# Minibinder substitutions against a Megamonas YdhG-like protein

The target was a YdhG-like domain-containing protein from Megamonas, possibly just one domain of it. Its site combined exposed hydrophobic side chains with polar and charged loop residues.

Target sequence: MKELIIKEVNYFKEEVKIKYEEGTSKKTLSEEEPPRDELIEILKNLNAVGSRLLKYPFSIKDRIVVTGAKFIYKNNCLKYVILKGFYKLDGNLIPQNFPKRLYNSNCILDYTDDEMILINQLLSEARKYIYGERKQVLLPHINETINTQPAKQNISMIN

Starting 65-residue binder: MKFKLAGYDEVYDTADEVIAAYEKLVAEGKDPNVIVIVELDEDGNPIGLNLTYKQFLKFIKPLEQ

The two are predicted to dock like this:
């Protein structure tokens, strides 16, 4: 089984975007099929992580909306994680910059153990989405016609 | 939390200081629509929001308590 290296995950406006490497191939998956509820729940739990990393006080803690993360590897090990998302301001979403934070099981970490679990769960859900796992459908007959092939995953190279 | 004006080097420790700096630039003839207020961390890194003046006022209001 080829190794998948997840470089970026984003879920925004009902679209899942995943940048990854499979062997030497760089791939981008962009699909509107809903992900598993677990992916959405992980992102919601990452809102508090984002607020903590920004050192935002409780009065604006719930203003952060995490939609994904970028993953930076060194020597085939995940080294940095950069959250992606928005700040909610008067019903508008303003792009939020998040700090690049050290993620490494072997040294002083910017993430708590529980936050590292969330990050690992996000990576796992991205892999599941790449392998075709989707939100469970309550109407089985709808599943029979269209849902086995990704529609937009052919941007194979960026540089 | 610190603040600066994009394109200028000075870093301000308070919202009131960066507001005063913004208003001075506008009084000197700078176009208010191109002035961006940048949120910085305590070390001065730009790891927050990039805001127009109106957005900045809304942003800081719940911080004033």
């Amino acid at each position: 089984m080829k190794e998948l290296i997840i470089k970026e995950v984003n879920y925004f406006k009902e679209e899942v975007k995943i940048k990854y490497e499979e062997g030497t191939s760089k791939k981008t998956l962009s699909e509107e099929e809903p992900p598993r509820d677990e992916l959405i729940e992980i992102l919601k739990n990452l809102n508090a992580v984002g607020s903590r990393l920004l050192k935002y006080p409780f009065s604006i803690k719930d203003r952060i909306v995490v939609t994904g993360a970028k993953f930076i590897y060194k020597n085939n090990c995940l080294k940095y994680v950069i959250l992606k998302g928005f700040y909610k301001l008067d019903g508008n979403l303003i792009p939020q910059n998040f700090p690049k934070r050290l993620y490494n099981s072997n040294c002083i970490l910017d993430y708590t153990d529980d936050e590292m679990i969330l990050i690992n769960q996000l990576l796992s859900e991205a892999r599941k989405y790449i392998y075709g796992e989707r939100k469970q459908v309550l109407l089985p007959h709808i599943n029979e016609t269209i849902n086995t092939q990704p529609a937009k995953q052919n941007i194979s190279m960026i540089n | 939390m610190k603040f600066k004006l994009a394109g200028y080097d000075e870093v301000y420790d308070t919202a009131d200081e960066v507001i005063a700096a913004y208003e001075k630039l506008v009084a000197e003839g700078k176009d208010p629509n191109v002035i961006v207020i940048v949120e910085l961390d305590e070390d001065g890194n730009p790891i927050g929001l990039n805001l127009t003046y109106k957005q900045f006022l809304k942003f800081i209001k719940p911080l004033e308590q």

The binder's second helix lay against target Pro57, Ile60, Tyr87, Leu89 and Asp90, while its strands and loops met target Tyr56 and the stretch from Ile94 to Pro99. All structures and binding effects here were computed, and none was measured.

Each variant was built on the best design so far, called the template, and compared with it. Substituted positions always belong to the binder.

## P46R

Pro46, in the third strand, only grazed target Asn97. The P46R form was predicted to perform far worse than the template. It could not be placed reliably on the target. So slight a contact does not explain this, though proline may have supported the local backbone shape.

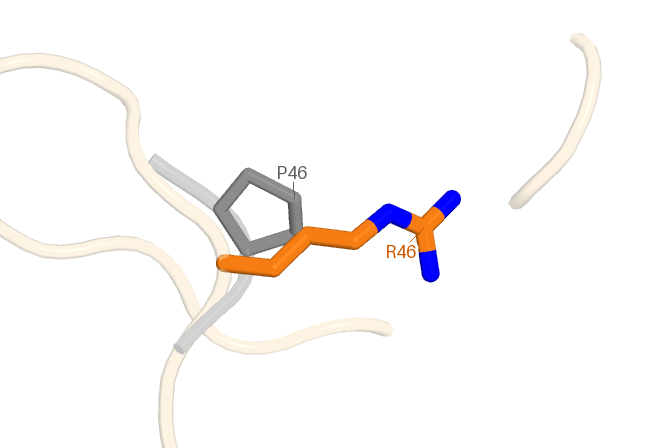
P46R overlaid on the earlier pose, with the old side chain gray and the new one orange; target residues, blue in these close-ups, are too distant to appear. In every panel, a dashed line is a polar contact in that particular model; the text follows the consensus of the predictions, so the two can differ.

## L49R

Leu49, in the fourth strand, rested against target Tyr87 and Gln96. L49R was expected to weaken binding greatly. No dependable pose emerged, perhaps because a long, charged side chain fitted poorly where leucine had packed.

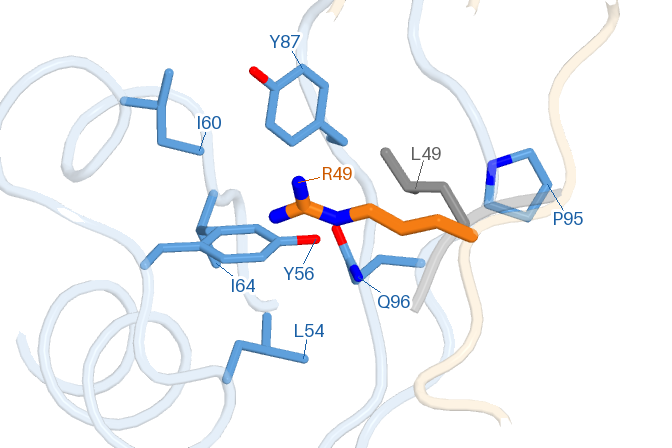
L49R overlaid on the earlier pose, near target Tyr56, Tyr87 and Gln96.

## V38N/E42D

Neither Val38, in the second strand, nor the loop residue Glu42 touched the target consistently. Relative to the template, V38N/E42D strengthened the predicted association and was carried forward. The new residues also lacked steady contacts, leaving the gain unexplained and attributable only to the pair.

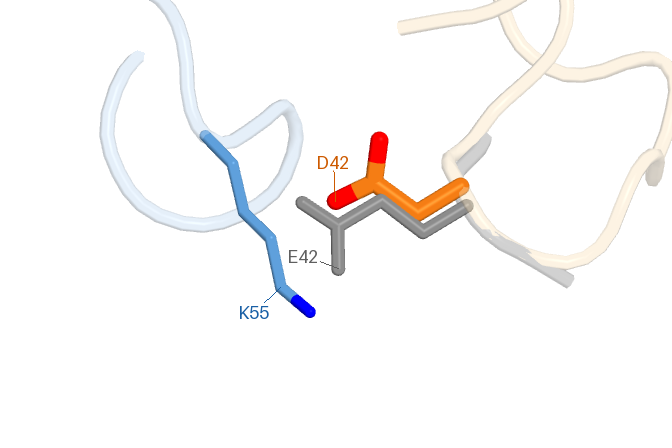
E42D with target Lys55.

## I47R

Ile47, in the third strand, lay against target Pro99. In the model, the change seemed to hurt. Arginine reached instead to target Leu54 and Tyr56 and hydrogen-bonded to the backbone of Leu54 and Lys55. Binder Met1 and Glu39 lost their packing on target Tyr56, so the new contacts may have displaced useful ones.

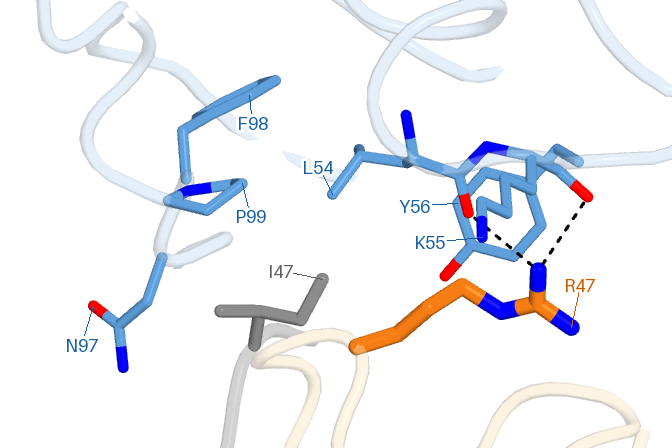
I47R among target Leu54, Tyr56 and Pro99.

## K58E

Lys58, in the second helix, leaned on target Leu89 and formed a salt bridge with Asp90. Incorporating K58E was predicted to reduce affinity sharply. The pose became uncertain, plausibly because charge reversal turned attraction into repulsion.

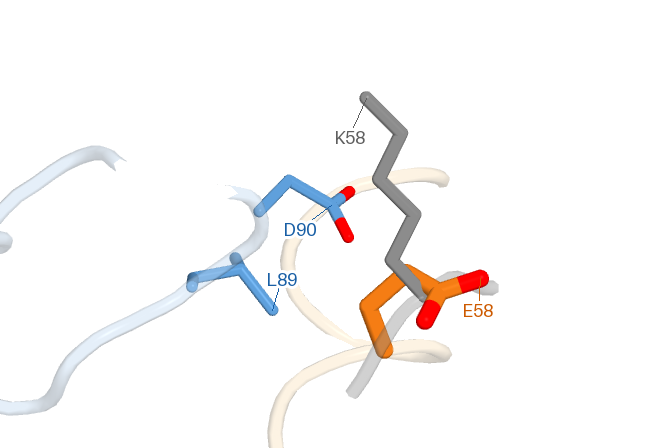
K58E beside target Leu89 and Asp90.

## F59L

Phe59, on the same helix, nestled against target Ile60 and Tyr87. For the F59L variant, modelled binding deteriorated severely, with no reliable pose. Leucine is also hydrophobic, but probably could not cover this patch as the larger, flat ring had.

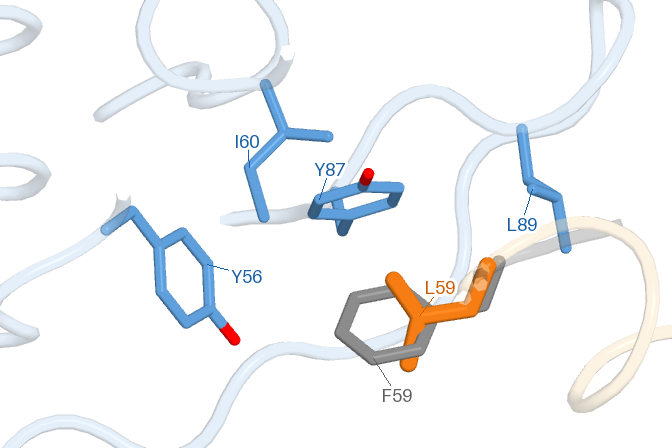
F59L overlaid on the earlier pose, near target Ile60 and Tyr87.

## L49F

Here phenylalanine replaced the leucine lying against target Tyr87 and Gln96. The L49F form was predicted to perform far worse than the template and found no convincing placement. Taken with L49R, this suggested that size and shape mattered here, and hydrophobicity alone was insufficient.

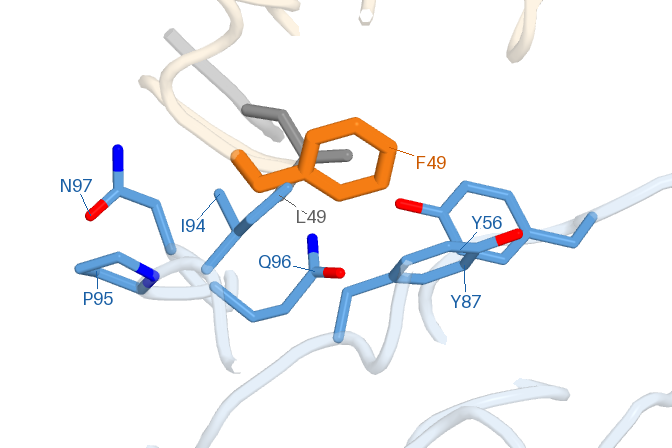
L49F near target Tyr87 and Gln96.

## P62E

Pro62, late in the second helix, touched target Ile60 and Arg63 and made a backbone hydrogen bond to Ser59. P62E was expected to strengthen binding, and this variant became the template. Glutamate kept the backbone bond and gave up Ile60, but formed a salt bridge with target Arg63 and a hydrogen bond to Tyr87. Binder Leu63 also gained a backbone bond to target Ser59. A carboxylate apparently suited two neighboring donors that proline's ring could not engage.

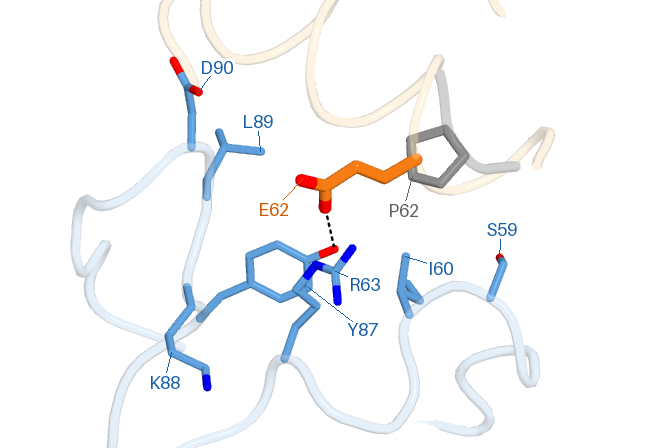
P62E with target Ser59, Arg63 and Tyr87.

## E39D

Glu39, in the second strand, lay against target Tyr56 and hydrogen-bonded to it. E39D strengthened the computed association and was kept. The shorter aspartate switched partners, touching target Pro99 and pairing with Arg101, while binder Asn38 took over at Tyr56 and also met Leu54. Together, these contacts probably outweighed small losses at target Asn97 and Ile94.

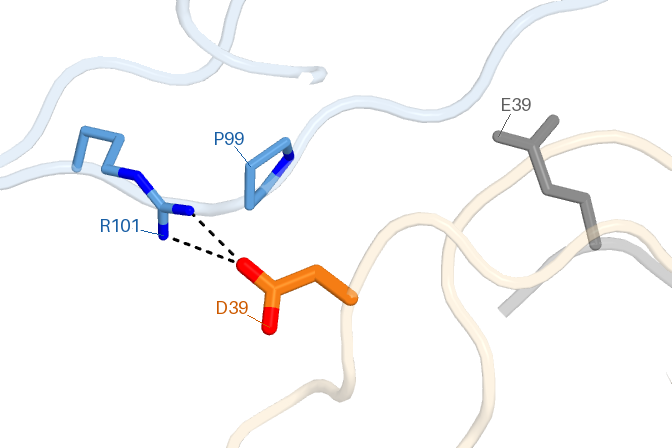
E39D near target Pro99 and Arg101, with the old binder overlaid on the new pose.

## D42N

In this template, Asp42 formed a salt bridge with target Lys100. The D42N change seemed to hurt predicted binding. Asparagine, similar in size but neutral, only brushed the lysine, which suggested that the charge mattered.

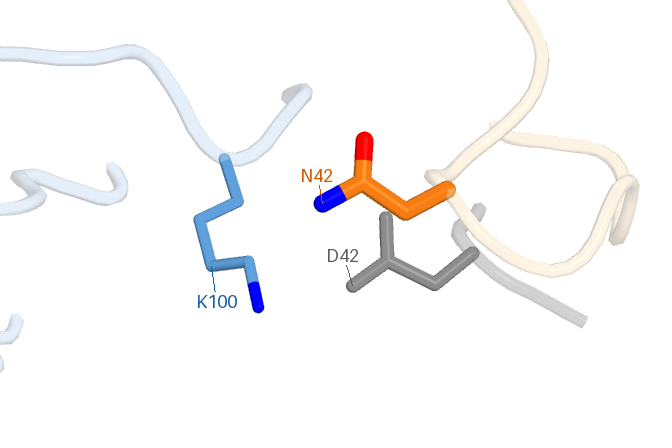
D42N beside target Lys100.

## L49Q/E62F

Leu49 contacted target Tyr87 and Gln96, and Glu62 bonded to Ser59, Arg63 and Tyr87. Incorporating L49Q/E62F was predicted to reduce affinity drastically, and no trustworthy pose remained. The pair made a packing residue polar and removed a salt-bridging carboxylate; either could have been responsible.

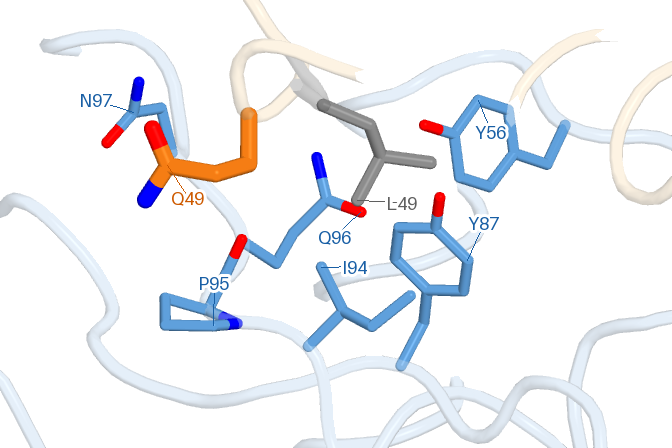
L49Q near target Tyr87 and Gln96.

## M1L/Q65Y

At the binder's two ends, Met1 rested on target Tyr56 and Gln65 skimmed Ser59. For this variant, modelled binding deteriorated. Leucine kept the Tyr56 contact, while tyrosine found no steady partner. The second helix lost its backbone bonds to target Ser59 and Phe59's contact with target Ile60. It may have been seated less well, though neither substitution could be singled out.

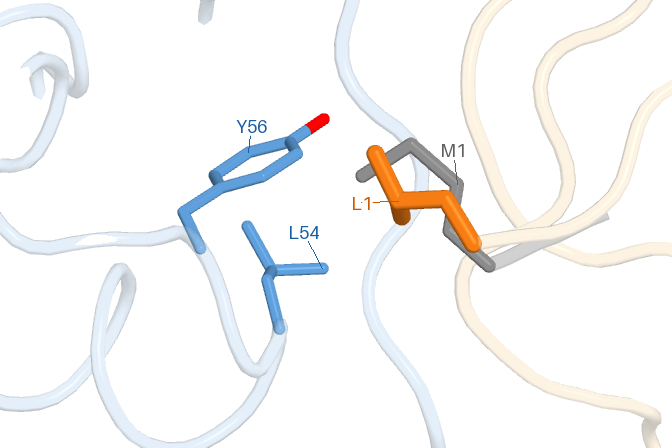
M1L near target Leu54 and Tyr56.

## I47M

Ile47 now lay along target Asn97, Phe98 and Pro99. The I47M form was predicted to perform worse than the template. Methionine touched the same residues, so the contacts offered no explanation. Since arginine had also fared worse, the strand may prefer isoleucine's β-branched shape to a flexible chain.

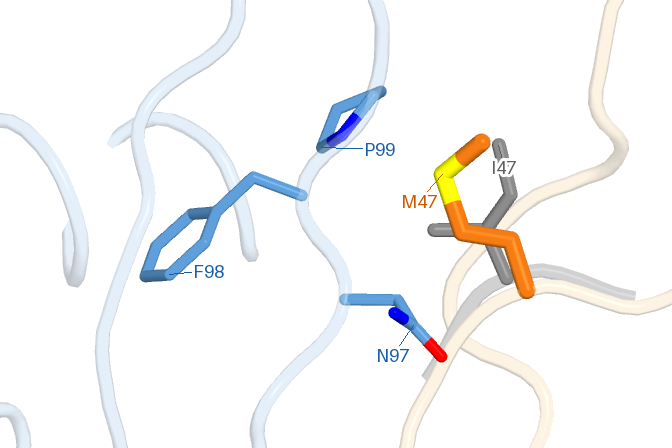
I47M against target Asn97, Phe98 and Pro99.

## D39Y

Asp39 touched target Pro99 and paired with Arg101. D39Y was expected to weaken binding greatly. Tyrosine instead packed against and hydrogen-bonded to target Tyr56, while binder Asn38 lost its hold on that residue and Leu54. Glutamate had also faced Tyr56, so the advantage probably lay in a short acid reaching Arg101 and leaving Tyr56 to Asn38.

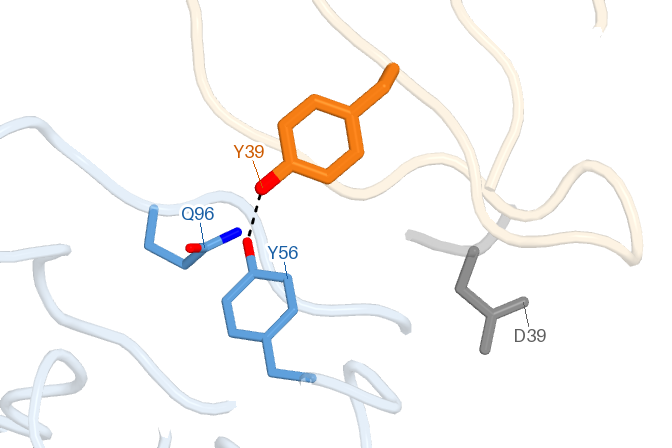
D39Y near target Tyr56 and Gln96, with the old binder overlaid on the new pose.

## M1L/G48Y

Met1 touched target Tyr56, and the loop residue Gly48 shared a backbone-to-backbone hydrogen bond with target Asn97. M1L/G48Y greatly weakened the predicted association. Leucine had no steady contact, while tyrosine lay against Asn97 and made backbone bonds to it and Gln96. Binder Asn38 lost several contacts, and Asp42 approached the like-charged target Asp110. Added bulk at position 48 may have shifted the binder, but its effect was not isolated.

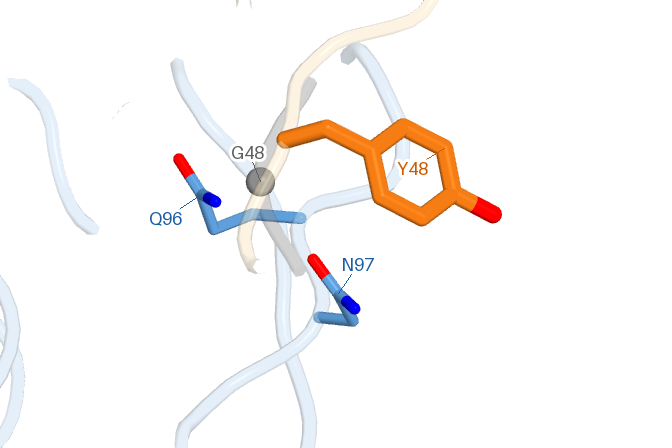
G48Y beside target Gln96 and Asn97.

## N38P

Asn38 packed against target Leu54 and Tyr56 and hydrogen-bonded to Tyr56 and Gln96. In the model, the change seemed to hurt badly. Proline retained the packing but neither hydrogen bond, and binder Asp42 lost its salt bridge to target Lys100. The missing amide and proline's poor fit in strands probably both contributed.

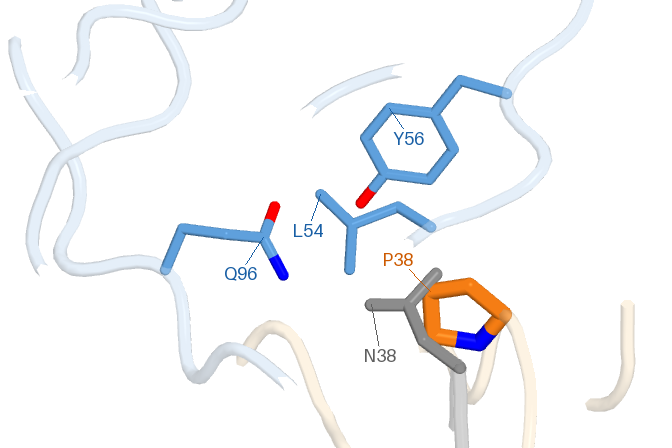
N38P among target Leu54, Tyr56 and Gln96.

## E62D

Glu62 bonded to target Ser59, Arg63 and Tyr87. Incorporating E62D was predicted to reduce affinity sharply. Aspartate kept the Ser59 backbone bond and Arg63 salt bridge but missed Tyr87. Glutamate's extra methylene apparently let it reach both side chains, and its greater helix preference may also have helped.

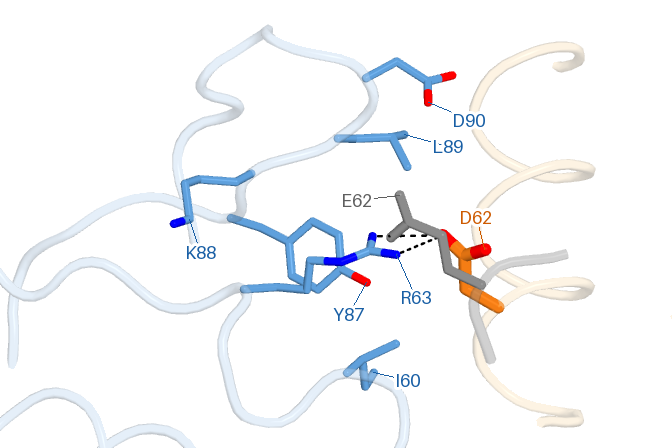
E62D with target Arg63 and Tyr87.

## K58E on the updated template

Lys58 still leaned on target Leu89 and paired with Asp90. For this K58E variant, modelled binding again deteriorated severely. This time a pose was obtained, with glutamate touching Leu89 but close to Asp90's negative charge, supporting the repulsion explanation. Binder Met1 and Asn38 also lost contacts around target Tyr56.

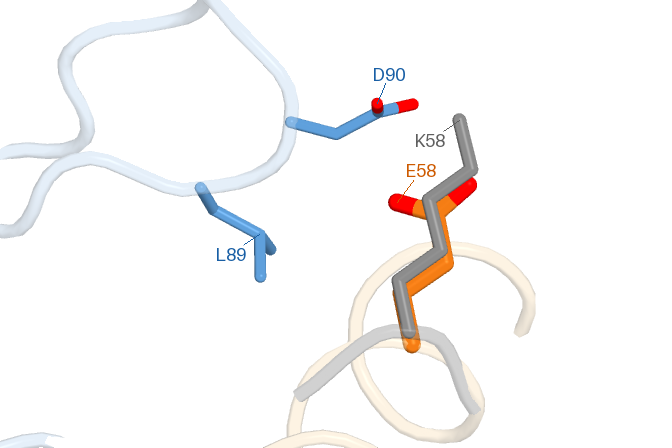
K58E next to target Leu89 and Asp90.

## What the predictions favor

The best design carried V38N/E39D/E42D/P62E. It had a confidently modelled interface and was predicted to bind far better than the starting binder.

Final sequence: MKFKLAGYDEVYDTADEVIAAYEKLVAEGKDPNVIVINDLDDDGNPIGLNLTYKQFLKFIKELEQ

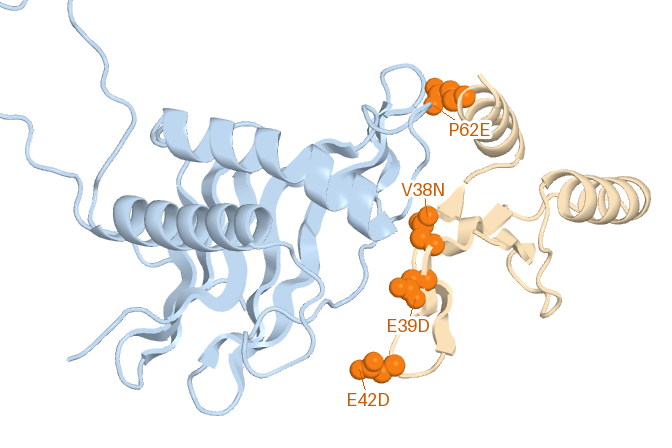
The final complex, with the target pale blue, the binder pale orange and side chains changed from the start as orange spheres.

The predictions favored closely fitted hydrophobic side chains on the binder: aromatic Phe59 against target Ile60 and Tyr87, medium-sized Leu49 against Tyr87 and Gln96, and branched Ile47 along Asn97 to Pro99. Binder Leu51 and Leu63 added packing but were never varied.

Around these, they favored complementary charges of suitable length. On the binder, that meant lysine at 58 for target Asp90, glutamate at 62 for Arg63 and Tyr87, aspartate at 39 for Arg101, and aspartate at 42 for Lys100. Asparagine at 38 supplied hydrogen bonds to target Tyr56 and Gln96.

They argued against an acid facing target Asp90, removing the binder's paired charges, lengthening residue 39, shortening residue 62 or resizing the hydrophobic anchors. Binder Pro46 also appeared worth keeping despite its minimal contact, as did Gly48, on weaker evidence.